Mutating a nanobody against shikimate kinase

The target is shikimate kinase from Clostridium: MFNNVILIGMPGSGKSTIGRLLSSKLSYGFYDTDKAIELNENMTIEEMFELKGEIYFREKERMLINDLLKMNKYVISTGGGMPIYFDNLKRLKKTGITVFINSSLEVLIKRSPNLNNRPLLKDYAEKNMRSLYYERINIYNQCDIIVQDNGYNADYIAEAITKKLFKY

The starting nanobody, numbered sequentially along its chain: EVQLVESGGGLVQAGGSLRLFCAASGFTLRFFVVAWLRQAPGKRREWVALIGPRGRTDYADSVKDRFTISRDNAKNTVSLQMNSLKPEDTAIYFCARLTDYGQALWGQGTQVTVSS

Every structure and binding effect described here is a computational prediction rather than a measurement.

Q: Binder L50 in CDR2 rests on target K127, while Y101 in CDR3 hydrogen-bonds to target D34 and nestles among I45, F49 and F57. How does the L50F/Y101R mutant rank against the starting design, our first incumbent?

A: Far below it, with no reliable pose predicted. Arginine may suit that largely hydrophobic pocket poorly, though the bulkier F50 could also contribute.

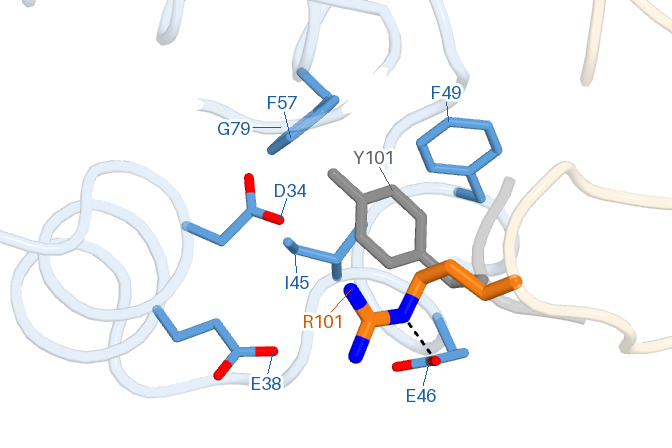
Y101R near target D34, I45, F49 and F57, with old side chains gray, new ones orange and target residues blue. In every panel, a dashed line is a polar contact in that particular model; the text follows the consensus of the predictions, so the two can differ.

Q: CDR3's L98 lies against target Y124, A125 and N128. Is L98E, together with Y101W in the pocket, an improvement?

A: No, it is a large predicted step backward, and the pose becomes uncertain. Burying glutamate where leucine packed is probably costly; tryptophan's share is unclear.

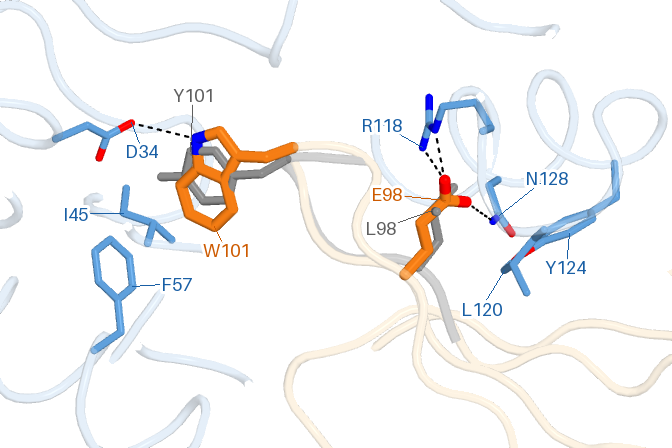
Y101W and L98E with target D34, I45, F57, Y124 and N128.

Q: CDR2's R54 contacts target E135, including through a backbone hydrogen bond, and CDR3's T99 touches target F49. Does R54N/T99V/Y101W reduce affinity?

A: Yes, predicted affinity drops sharply, with no dependable pose. Y101W recurs from the previous mutant, making it a suspect, but neither isolates it.

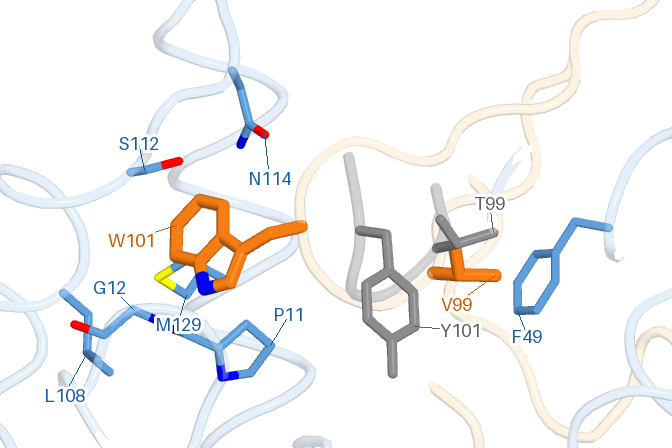
Y101W and T99V laid onto the incumbent's pose, near target P11, F49 and N114.

Q: In CDR2, R56 leans on target Y134 and D58 grazes K127; CDR3's G102 brushes target N114. Is R56S/D58G/G102D predicted to be the better binder?

A: No, it is predicted far worse and finds no convincing placement. Losing arginine's packing or glycine's flexibility could be responsible.

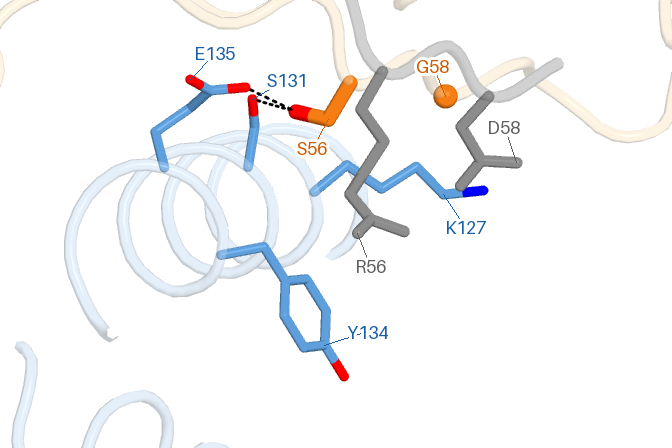
R56S and D58G near target K127, S131, Y134 and E135.

Q: In CDR1, F31 touches target Y85, and V33 sits against target N128, S131 and L132. Would you keep F31L/V33I or drop it?

A: Drop it; predicted binding suffers badly, leaving no trustworthy pose. Both mutations are conservative, so position 33 may have little spare room, though this is untested alone.

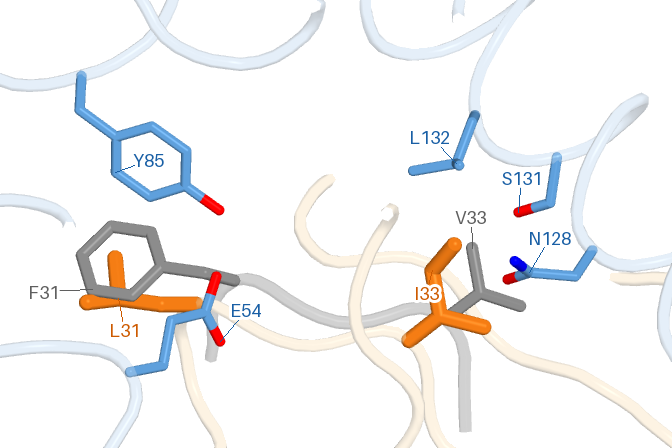
V33I and F31L near target Y85, N128, S131 and L132.

Q: Beside binder F31 and its contact with target Y85, F32 packs against target E54. Does F31Y/F32S make the binder less effective?

A: No, it is predicted more effective and becomes the incumbent. Y31 contacts target I84 and Y85 and hydrogen-bonds to the F86 backbone, while S32 only skims Y85. Binder G26 gains backbone hydrogen bonds with target E54 and I55, and binder F27 now meets E54. The added hydroxyl and smaller neighbor may together let CDR1 settle closer.

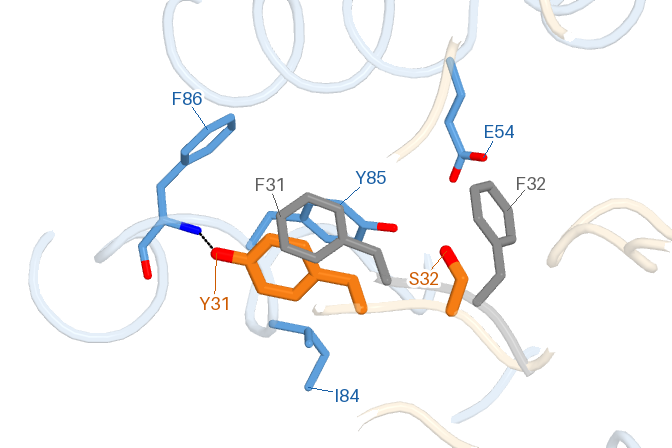
F31Y and F32S with target E54, I84, Y85 and F86.

Q: Binder V33 contacts target N128, S131 and L132, A35 contacts Y124, and R56 contacts Y134. Where does V33P/A35P/R56K rank against the incumbent?

A: Far below it in predicted binding. The prolines retain their contacts, but K56 holds none steadily. Binder L37 leaves target Y124, and hydrogen bonds from binder G26 to I55 and Y31 to F86 disappear. Prolines plausibly distort the strand supporting this face.

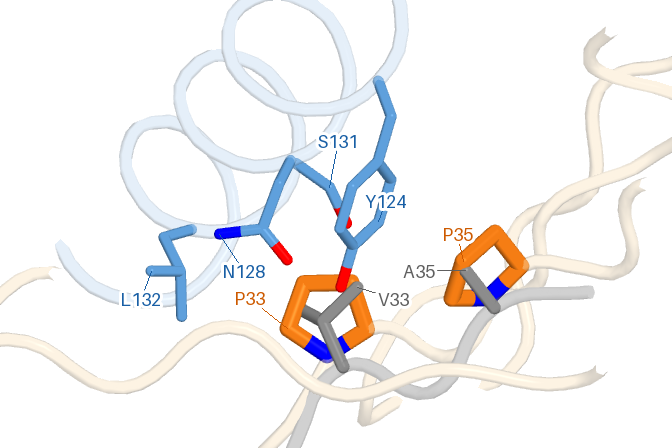
V33P and A35P against target Y124, N128, S131 and L132.

Q: Binder R54 rests on target E135, and L98 packs against target Y124, A125 and N128, with a backbone hydrogen bond to Y124. Does R54S/L98I improve on the incumbent?

A: Yes, it is a predicted improvement, and both mutations carry forward. S54 hydrogen-bonds to E135 through backbone and side chain, while I98 keeps the packing without the hydrogen bond. Binder D100 gains a salt bridge to target R58, although binder Q103 loses its bond to E50. The new polar pairings probably outweigh the losses.

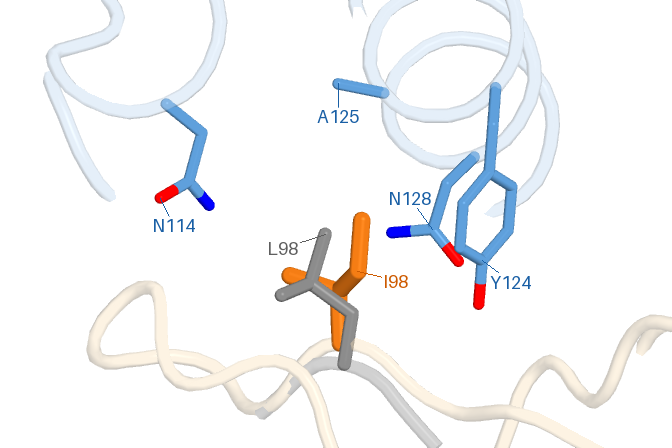
L98I beside target Y124, A125 and N128.

Q: CDR2's G52 lightly touches target S131 and E135. CDR3's D100 contacts target P11, salt-bridges R58 and R136, and hydrogen-bonds to the G81 backbone. Does G52Y/D100Q lower affinity?

A: Yes, predicted affinity falls steeply and no clear pose emerges. Neutral glutamine cannot form those salt bridges, and tyrosine may not fit where glycine sat.

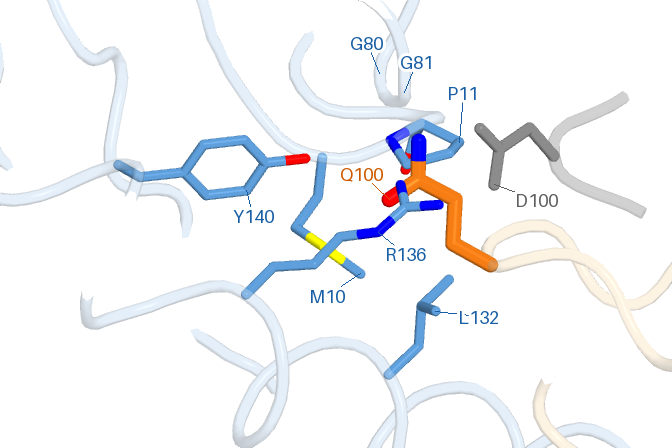
D100Q laid onto the incumbent's pose, near target P11, G81 and R136.

Q: Binder Y31 engages target I84, Y85 and F86, whereas CDR3's A104 has no lasting contact. Is Y31K/A104Y the better binder?

A: No, it is predicted comparable, so the incumbent stays. K31 keeps Y85 and hydrogen-bonds to the I84 backbone. Y104 reaches target R118, L121 and Y124, but binder W106 loses Y124. Gains and losses appear to cancel.

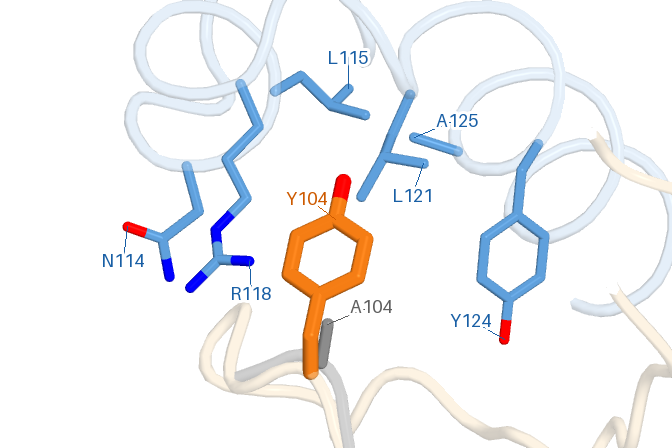
A104Y near target R118, L121 and Y124.

Q: CDR1's F27 lies on target E54. CDR3's R97 salt-bridges that glutamate, sits near the like-charged target R58, and bonds to Y124 through its backbone. Should F27P/R97L be kept?

A: No, drop it; predicted binding suffers greatly. L97 retains only the backbone bond, P27 makes glancing contact, and binder G26 loses its bonds to E54 and I55. Binder Q103 gains contacts with target E46 and E50, apparently too little to offset the weakened hold on E54.

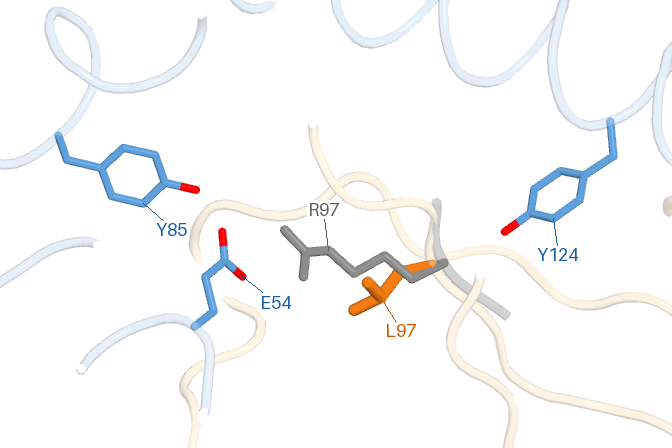
R97L with target E54, Y85 and Y124.

Q: Binder Y31 holds target I84, Y85 and F86, while CDR3's Q103 only brushes target E46, F49 and E50. Is the binder less effective with Y31L/Q103K?

A: No, it is predicted about equally effective, and the incumbent remains. L31 keeps only Y85, which binder T28 now also touches, and K103 salt-bridges E46 and E50. Those charge pairs may compensate for the lost tyrosine contacts.

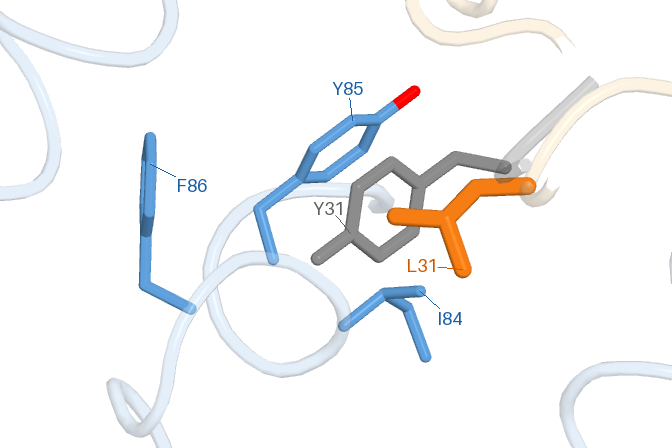
Y31L beside target I84, Y85 and F86.

Q: In the incumbent, binder R56 salt-bridges target E135, and I98 packs against target Y124, A125 and N128. How does R56D/I98A rank?

A: Far lower in predicted binding, without a credible pose. Aspartate would likely repel E135, and alanine would leave a gap beside Y124.

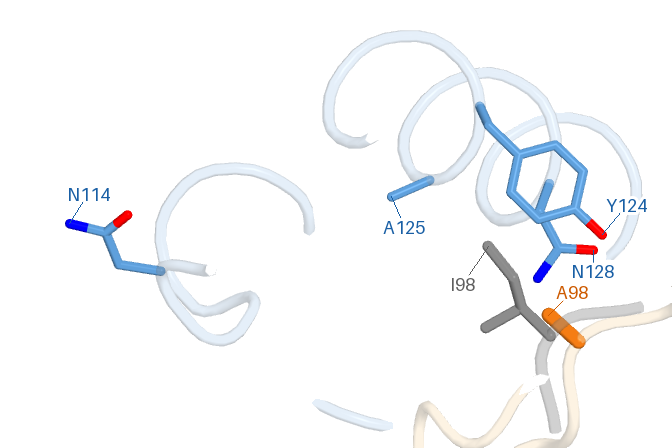
I98A near target Y124, A125 and N128.

Q: Binder T57 in CDR2 and A104 lack steady target contacts, and T99 touches target F49. Is T57A/T99D/A104V an improvement?

A: Yes, it is predicted to improve binding and becomes the incumbent. A57 still makes no steady contact, D99 keeps F49, and V104 just reaches target R118 and Y124. These small contact changes do not explain the gain.

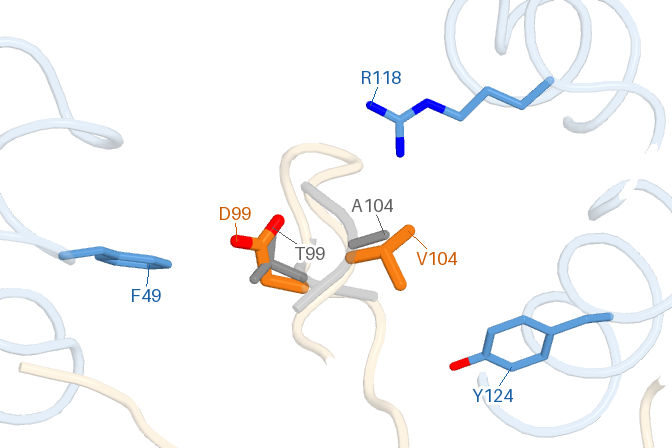
A104V and T99D with target F49, R118 and Y124.

Q: Binder Y31 hydrogen-bonds to the target's F86 backbone, and Y101 to D34 within the I45, F49 and F57 pocket. Does Y31F/Y101W reduce affinity?

A: Yes, the prediction is for weaker binding. F31 keeps its packing but loses the hydrogen bond. W101 fits, still bonding to D34 and adding a backbone bond to target N114, but it no longer packs against D34, and binder D99 loses F49. The missing hydroxyl, the larger ring or both may be responsible.

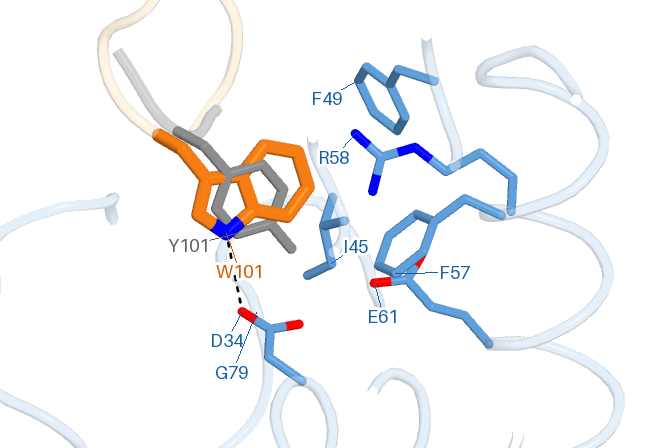
Y101W among target D34, I45, F49 and F57.

Q: Binder F27 covers target E54, and Y31 engages target I84, Y85 and F86. Is F27R/Y31H predicted to bind better?

A: No, it is predicted far worse. R27 adds a salt bridge to E54, but binder G26 loses its backbone bond there, and H31 packs without bonding to F86. The new charge pair seemingly cannot replace those hydrogen bonds.

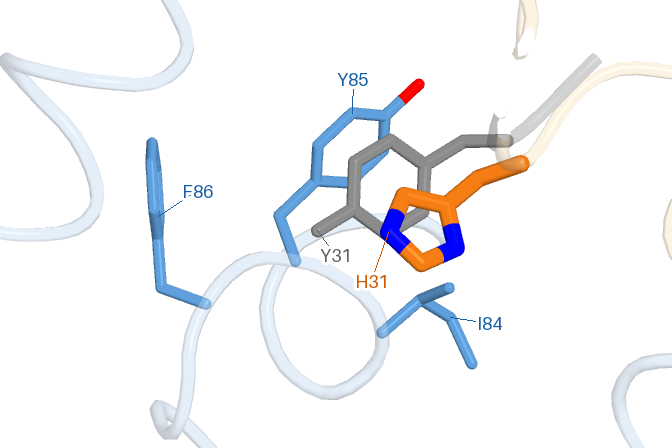
Y31H beside target I84, Y85 and F86.

Q: CDR1's G26 shares a backbone hydrogen bond with target E54, and binder L50 rests on target K127. Would you keep G26L/L50I?

A: No, predicted binding suffers, so it is dropped. L26 bonds to both E54 and I55, and I50 adds target N128, yet binder R97 loses its backbone bond to Y124. The contacts offer no clear explanation.

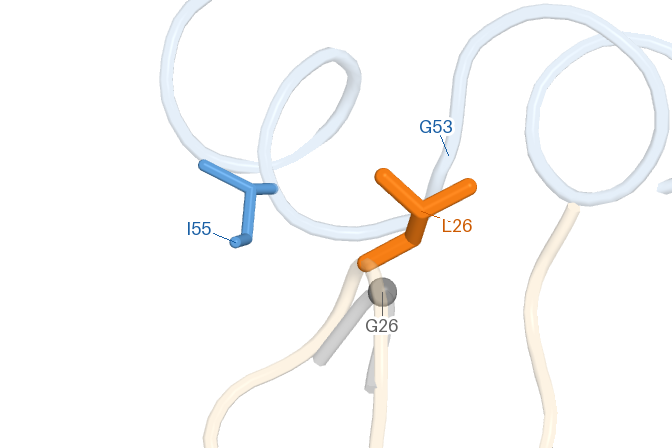
G26L near target G53 and I55.

Q: Binder G52 skims target S131 and E135, and D100 bridges target R58 and R136 beside P11 and G81. Does G52H/D100E make the binder less effective?

A: Yes, it is predicted much less effective, with no reliable pose. Glutamate keeps the charge, so its extra length or histidine's bulk may be the problem. Positions 52 and 100 only ever change together, so their effects cannot be separated.

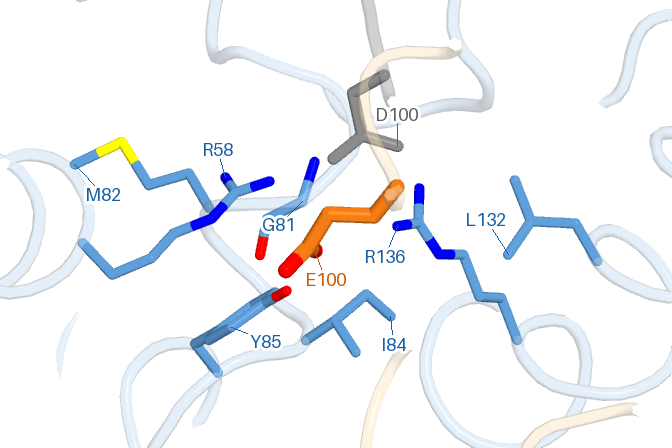
D100E laid onto the incumbent's pose, near target R58, G81 and R136.

The best design carries F31Y, F32S, R54S, T57A, L98I, T99D and A104V, and is predicted to bind far better than the start, with a confidently modelled interface: EVQLVESGGGLVQAGGSLRLFCAASGFTLRYSVVAWLRQAPGKRREWVALIGPSGRADYADSVKDRFTISRDNAKNTVSLQMNSLKPEDTAIYFCARIDDYGQVLWGQGTQVTVSS

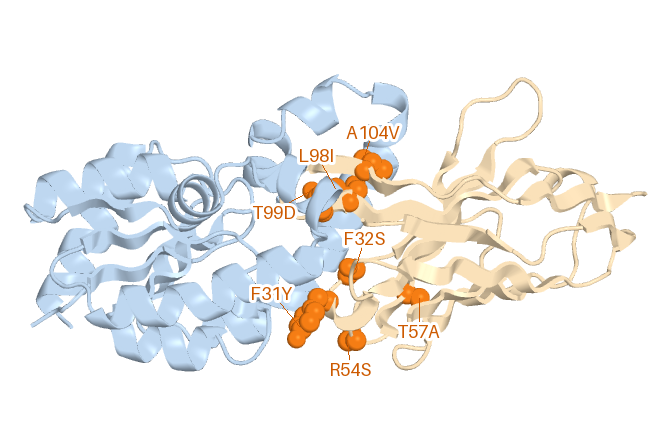
The final complex, with the target pale blue, the binder pale orange and side chains that differ from the start as orange spheres.

What does this target want from a binder? The predictions favor a CDR3 with tyrosine at 101 for the target's D34, I45, F49 and F57 pocket, aspartate at 100 between target R58 and R136, and arginine at 97 facing target E54. They favor hydrophobic packing around target Y124 from binder I98, A35, L37, W47 and W106, with V33 against target N128, S131 and L132.

In CDR1, they favor G26 and F27 against target E54, and tyrosine at 31, reaching the target's F86 backbone, paired with serine at 32. In CDR2, they favor serine at 54, hydrogen-bonding to target E135.

They disfavor mutants with prolines at binder 27, 33 or 35, bulk at 52, a charged or tiny residue at 98, or replacements at 56, 100 or 101. Since every mutant combines mutations, these preferences remain inferences, and an added contact alone does not ensure better predicted binding.